# Fitting a minibinder to glutamyl-tRNA synthetase

The target is glutamyl-tRNA synthetase from Alphaproteobacteria, possibly a single domain of it: MTQQALLAAVLSAIDRANAADPTLEQVDANCEPAALLYGQRMSQVLDEFAPEAGELLRIAVRGQHIERWKRPRKDYPEGRAGYLTWRRDAARYHAERVCELMAAEGYDAASMQRVASLIRKEAIKRDADAQTLEDVACLVFMRAYFSPFADKRTPEELYRIVEKTARKMSPEGRRAALLLPLPAELVPAIEAAE

The starting design is a 94-residue minibinder: GEADEIIIELLEEFALVLGINLGVDPEELAKQFIELYENGDYEELLAILEEYAEDFDDLEDYADVISELIKSGNADREAVEKYLDAIEEVEEYF

This is the structural model for those sequences.
């Protein structure tokens, strides 16, 4: 089987898993499973932002939140420690599930370990692929998920959150964010993150 | 003061999550962090928290908030909680 065929098979398997999400999101005239839509948006932004991205990064990007509804936050204690424990448990679950799908398609252990490391965020510093994953996630948030989030918050709160988000991004990621149709008052928050 | 209470609570939460990740006693970590804070060894404390936050991405937000509170001295518990709640909501997308 060619590498192109293996990649397509894993991405299809991730999509099939996420199609079972009972949470639906309205997109124009359609309702889509939320987890499926998230993965598709991640891949679309990756293709636009880093079209030369390698196979393993494409798998990590599409699968980062595979079956996220199966580890719901509500099963964890309230409070900051419960939240952080949930985040780590969810990332471990996502990595395990993606690696299972990769193994079923015949990927070797080194490839699975690389994807798992990206999903668990074990190599963020000095890892260009980890930085690209973070840039893409930030861009997806700003493009597709920002408006409902912003509607609940004051301009001061939004400025602080956008500045924090932009600080996670590379200079290239921040330049891409400035091309998004964000409210003009938030542009300085992205520029301040430099 | 109220700023001290908030910072100590955040240091305890930081230590709890760190202890779980490292498999060590979180009370020992919290004692070390709180002792540095209470002695006024802020530069050493913040450097340690930042180093751990490099290894455990989930802790970076706490290190940032603790640093801001120490540097500003501004103790607004509601504002801190709203900010961390908002960060938690955004981080669910990452």
């Amino acid at each position: 089987m060619t590498q192109q065929a293996l990649l397509a098979a894993v991405l299809s398997a991730i999509d099939r898993a996420n199609a079972a999400d009972p949470t639906l999101e309205q997109v124009d005239a359609n309702c889509e499973p939320a987890a499926l839509l998230y993965g598709q948006r991640m891949s679309q932004v990756l293709d636009e932002f880093a079209p030369e991205a390698g196979e393993l990064l494409r798998i990590a990007v599409r699968g980062q939140h595979i079956e996220r509804w199966k580890r719901p936050r509500k099963d964890y204690p309230e409070g900051r420690a419960g939240y952080l424990t949930w985040r780590r448990d969810a990332a471990r679950y996502h990595a395990e599930r993606v690696c299972e799908l990769m193994a079923a398609e015949g990927y070797d252990a080194a490839s699975m370990q690389r994807v798992a490391s990206l999903i668990r965020k074990e190599a963020i510093k000095r890892d260009a692929d980890a930085q690209t994953l973070e840039d893409v996630a930030c861009l997806v948030f700003m493009r597709a998920y920002f408006s409902p989030f912003a509607d609940k918050r004051t301009p001061e709160e939004l400025y602080r959150i956008v500045e924090k988000t932009a600080r996670k991004m590379s200079p290239e990621g921040r330049r891409a964010a400035l091309l998004l149709p964000l409210p003009a008052e938030l542009v300085p928050a992205i520029e301040a993150a430099e | 003061g109220e700023a001290d209470e908030i910072i100590i609570e955040l240091l305890e939460e930081f230590a709890l999550v760190l202890g779980i990740n490292l498999g060590v006693d979180p009370e020992e970590l919290a004692k070390q962090f709180i002792e540095l804070y209470e002695n006024g060894d802020y530069e050493e404390l913040l450097a340690i928290l930042e180093e751990y936050a490099e290894d455990f991405d989930d802790l970076e937000d706490y290190a940032d908030v603790i640093s801001e509170l120490i540097k500003s001295g501004n103790a607004d518990r509601e504002a801190v909680e709203k900010y961390l709640d908002a960060i938690e909501e955004v981080e669910e997308y990452f």

The site is mostly helical and rich in basic side chains, including target R80, R87, R88, K164 and K168. Among them lie nonpolar surfaces, such as those of target L84, F141, F149 and I161. The binder meets the site mainly through helices 1, 4 and 5 and its C-terminal residue.

All structures and binding effects described here are computed predictions, not measurements. Each mutant is made from the current lead, the best design so far, and compared with it.

## E54->D

Shortening binder position 54 in helix 3 with E54->D leaves the ranking about level. The glutamate rests against target K125, which the aspartate only grazes, and binder N21 stops packing against target R88. Neither contact seems to count for much, and the starting design remains the current lead.

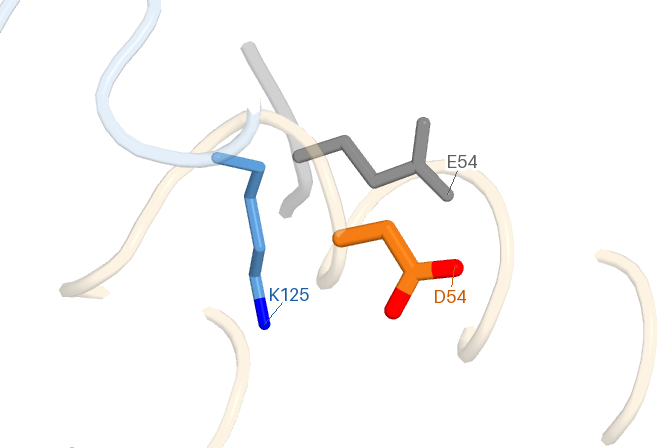
E54->D beside target K125, with the old side chain gray, the new one orange and the target blue. These views use one predicted model apiece and draw its polar contacts as dashes; the description keeps to bonds found in a majority of the models.

## D61->S and K82->N

The mutant combining D61->S in helix 4 with K82->N in helix 5 is about as likely to bind, by the model. The neutral replacements give up salt bridges to target K164 and E157, respectively. Binder E60 takes over the pairing with target K164, which may cushion the loss. Neither mutation is kept.

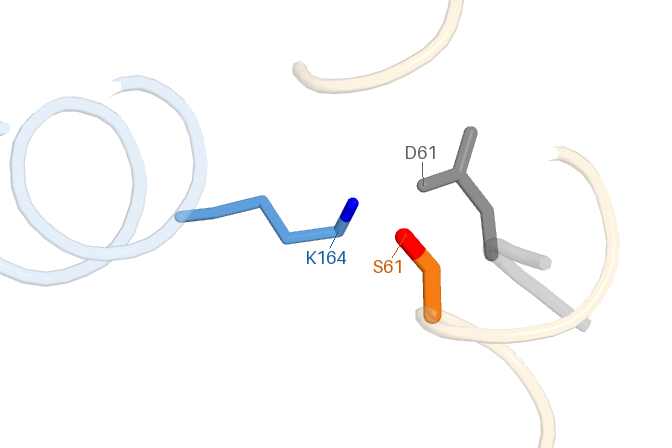
D61->S next to target K164.

## E91->N

With E91->N in helix 5, the design ranks higher and becomes the current lead. The glutamate forms salt bridges with target R87 and K168; the asparagine instead has a backbone hydrogen bond with R87 and a hydrogen bond to K168. Binder A86 also gains contact with target F149. A short, neutral amide may fit here better than a longer acid, even between basic neighbors.

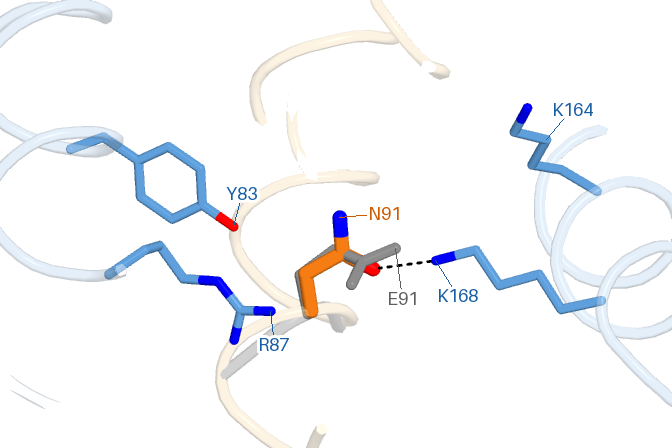
E91->N among target Y83, R87, K164 and K168.

## E54->D in the N91 background

Made in the new lead, E54->D scores about the same. Here binder E54 has no lasting contact, while the aspartate lies against target K125 and forms a salt bridge with it. Binder D58 meanwhile loses its packing against target L84. The added ion pair brings no net advantage, and E54 stays.

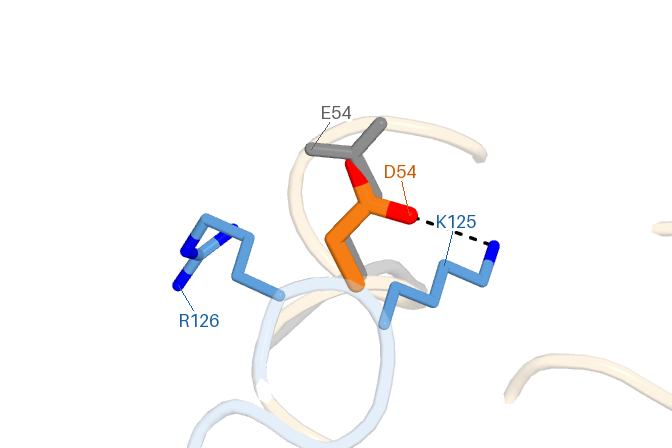
E54->D with target K125 and R126.

## E81->F

Placing an aromatic ring in helix 5 through E81->F hardly moves the ranking. The salt bridge to target R80 disappears, as does the packing of binder L84 against that arginine, but the backbone hydrogen bond survives. This particular charge appears dispensable, perhaps because other binder acids also serve R80. The current lead stands.

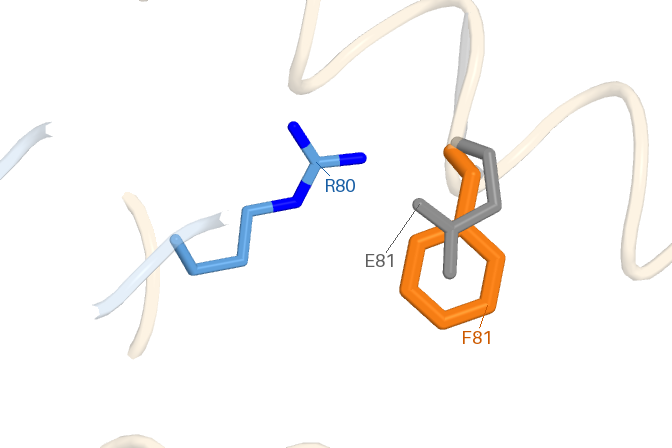
E81->F beside target R80.

## A86->D

By the score, A86->D in helix 5 is neither superior nor inferior. The alanine touches target F149 and I161. The aspartate keeps I161 and pairs with target R153, but also approaches the like charge of target E157. Attraction and repulsion plausibly cancel, and the mutation is set aside.

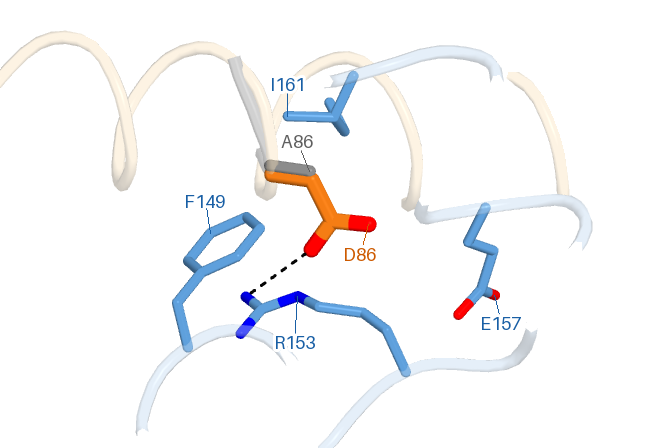
A86->D amid target F149, R153, E157 and I161.

## E13->Q

The helix 1 mutant E13->Q ranks alongside the current lead and is not carried forward. Acid and amide both lie against target R80, which suggests that this contact does not depend on a negative charge.

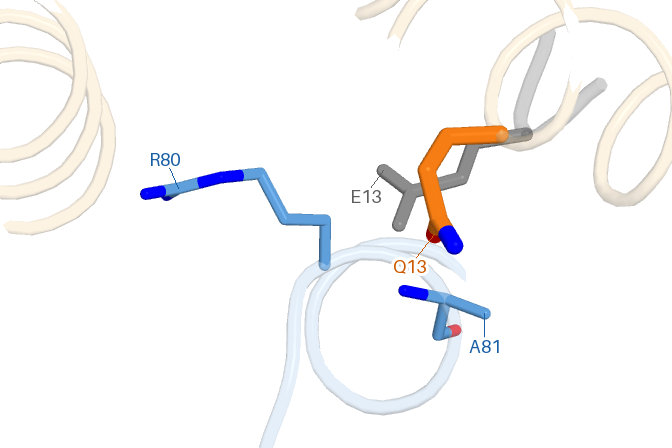
E13->Q near target R80 and A81.

## D64->W

D64->W in helix 4 leaves the modelled likelihood of binding essentially unchanged. A salt bridge to target K164 gives way to tryptophan packing against target R167. New salt bridges appear elsewhere, while binder Y83 and I87 lose contact with target I161. The large ring seems to trade one set of contacts for another, and D64 is retained.

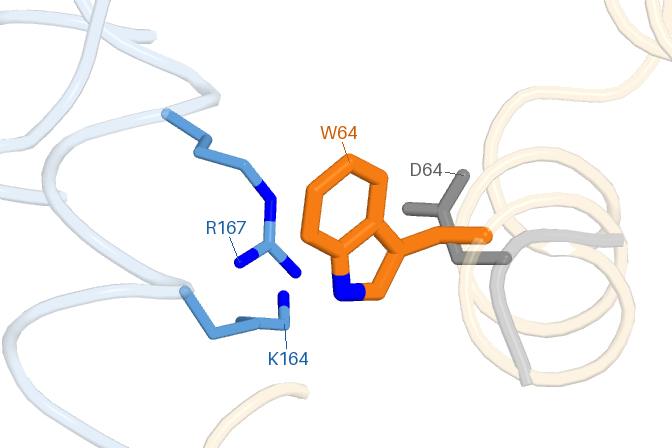
D64->W with target K164 and R167.

## D57->P and F94->I

Together, D57->P in helix 4 and F94->I at the C-terminus are superior by the score, and both enter the current lead. Binder D57 pairs with target K125 but sits close to the acidic target E134. Proline removes that charge and rests against target I124. At binder position 94, isoleucine preserves the packing against target A137 and C138, while backbone hydrogen bonding shifts from target H65 to Q64 and K121. Relief of repulsion, a better seated terminus or both could account for the gain.

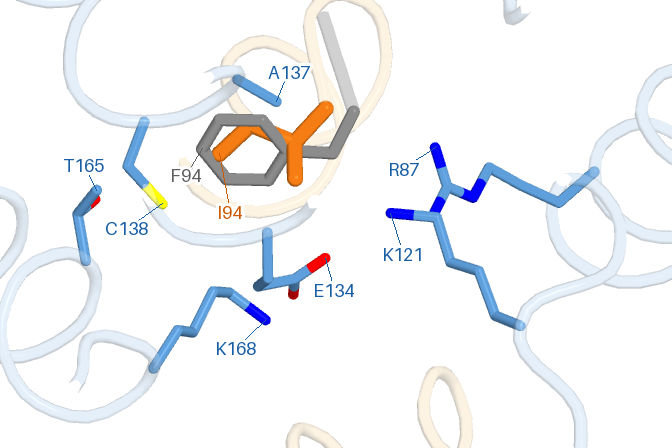
F94->I with nearby target residues, including K121, A137, C138 and K168.

## I20->E

Adding an acid to helix 1 with I20->E makes no appreciable difference to the rank. The isoleucine only brushes target R88, and the glutamate remains at the fringe of target T85 and R88 without forming a salt bridge. Mere proximity to an opposite charge appears insufficient, and I20 stays.

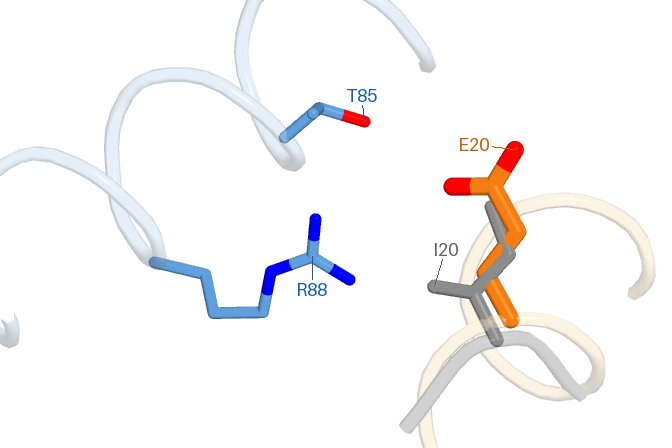
I20->E near target T85 and R88.

## E88->M

The helix 5 mutant E88->M is less likely to bind, by the model, and is discarded. Methionine still lies against target R80 and Y83 and adds a backbone hydrogen bond to the latter, but it cannot keep the salt bridge to R80. Binder E81 also loses its backbone hydrogen bond to that arginine. Although binder E13 now pairs with target R80, the result suggests that an acid at position 88 is harder to replace than one at 81.

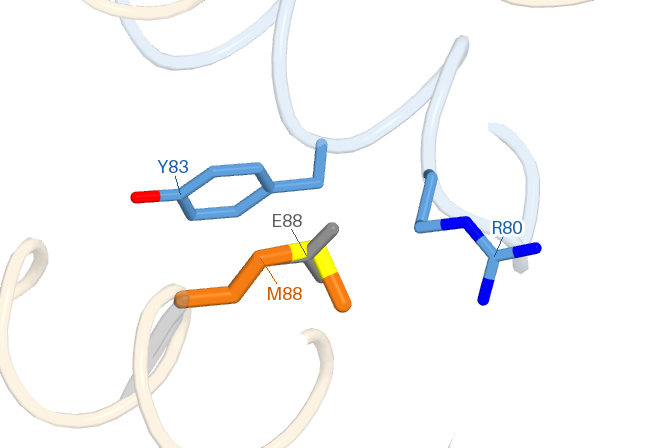
E88->M beside target R80 and Y83.

## V17->E

V17->E in helix 1 ranks higher and is adopted. The valine contacts target A81 and L84. Glutamate keeps the L84 contact and reaches target R88 to form a salt bridge, while binder I20 settles against the same arginine. Elsewhere, binder D55 pairs with target R126, and binder N91 hydrogen-bonds to target Y83. Glutamate probably suits this spot because its methylene groups can cover a leucine while its carboxylate meets an arginine.

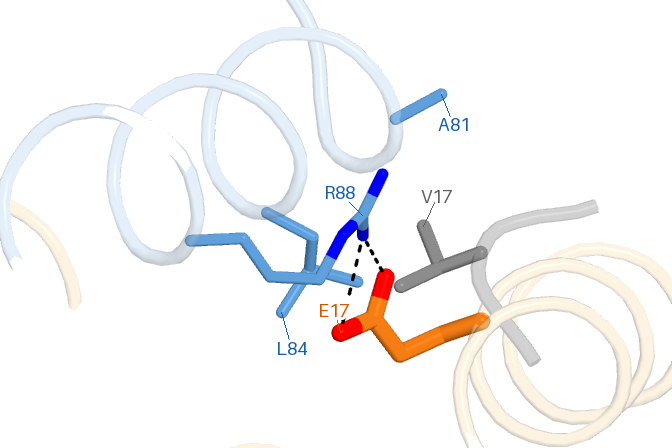
V17->E with target A81, L84 and R88.

## E13->V, I87->A and V90->A

Combining E13->V in helix 1 with I87->A and V90->A in helix 5 makes the design more likely to bind, by the model, and all three are carried forward. Binder V13 still touches target R80, and binder A90 still meets target F141 and F149, but binder A87 largely withdraws from target I161 and K164. Binder N91 gains a hydrogen bond to target K164, and binder I94 reaches target F141. Smaller side chains may let helix 5 settle more favorably, though no single mutation can be given the credit.

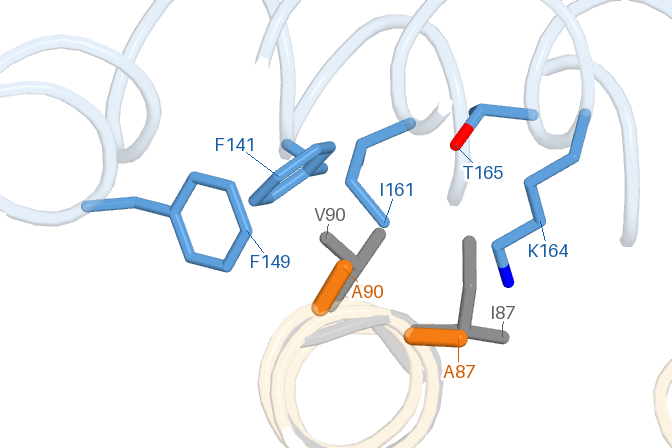
V90->A and I87->A with target F141, F149, I161, K164 and T165.

## N21->Q, Y62->K and A90->D

The mutant bearing N21->Q in helix 1, Y62->K in helix 4 and A90->D in helix 5 ranks far lower and is rejected. The model cannot place it reliably on the target, so only the old contacts offer clues. Binder N21 scarcely reaches target R88, whereas binder Y62 lies against target R80 and L84, and binder A90 against target F141 and F149. Lysine beside an arginine could be repelled, and aspartate against aromatic rings could shed water without compensation. Both are plausible causes, but the mutations' effects cannot be separated.

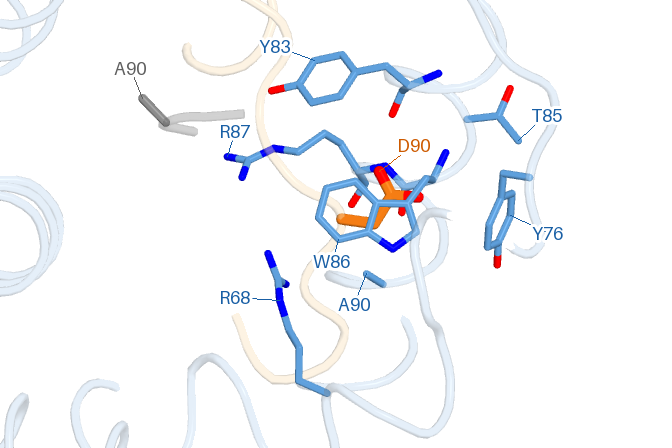
A90->D, overlaid on the earlier design's pose, with target residues including R68, Y83, W86 and R87.

## E68->S and E81->D

E68->S in helix 4 and E81->D in helix 5 together score on a par with the current lead. Serine gives up the salt bridge to target R160, while aspartate preserves both the salt bridge and the backbone hydrogen bond to target R80. The R160 pairing thus looks expendable. Neither mutation is kept.

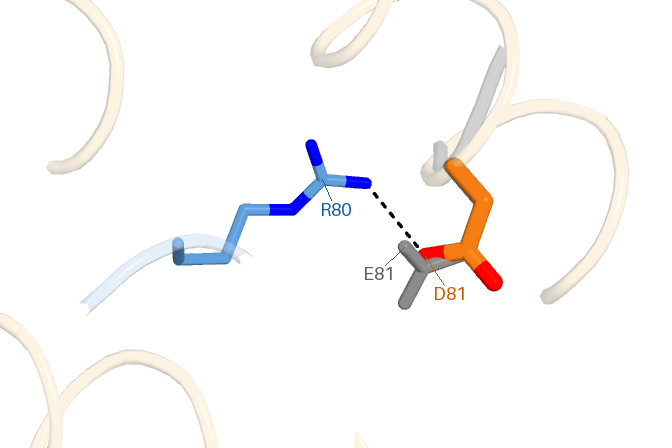
E81->D next to target R80.

## The final design

The best design carries E13->V, V17->E, D57->P, I87->A, V90->A, E91->N and F94->I. It ranks far higher than the start, and its interface is predicted with confidence.

Its sequence is: GEADEIIIELLEVFALELGINLGVDPEELAKQFIELYENGDYEELLAILEEYAEDFPDLEDYADVISELIKSGNADREAVEKYLDAAEEANEYI

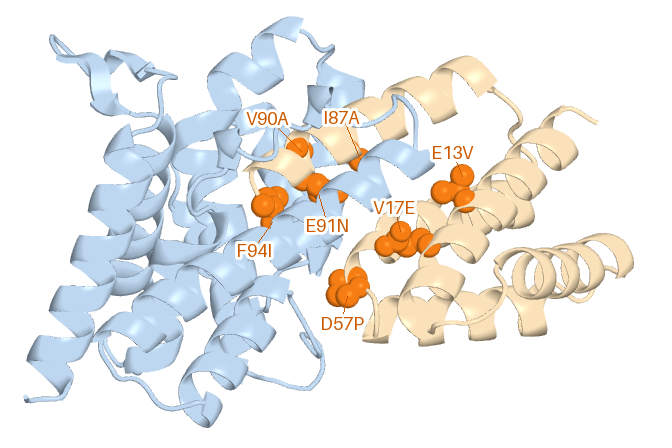
The whole final complex, with the target pale blue, the binder pale orange and side chains that differ from the start as orange spheres.

## What this target wants from a binder

The predictions favor acids placed where they engage the target's arginines directly: binder E88 at target R80, and binder E17 across target L84 to R88. Other salt bridges, such as those from binder positions 61, 64, 68, 81 and 82, can be lost with little predicted effect.

Helix 5 and the C-terminus carry much of the modelled interface. A neutral asparagine is preferred to glutamate at binder position 91. The favored design also has alanines at 87 and 90, isoleucine at 94, valine at 13 and proline at 57, although these choices are supported only in combination. It retains the aromatic binder Y62 against target R80 and L84, and binder Y93 against target F141 and Y145.

The predictions argue against removing the acid at binder position 88 and, less certainly, against charging the packing positions 62 and 90. Extra acid at binder position 20 or 86 brings no predicted gain. Basic as this site is, the model rewards the placement of a charge more than the amount.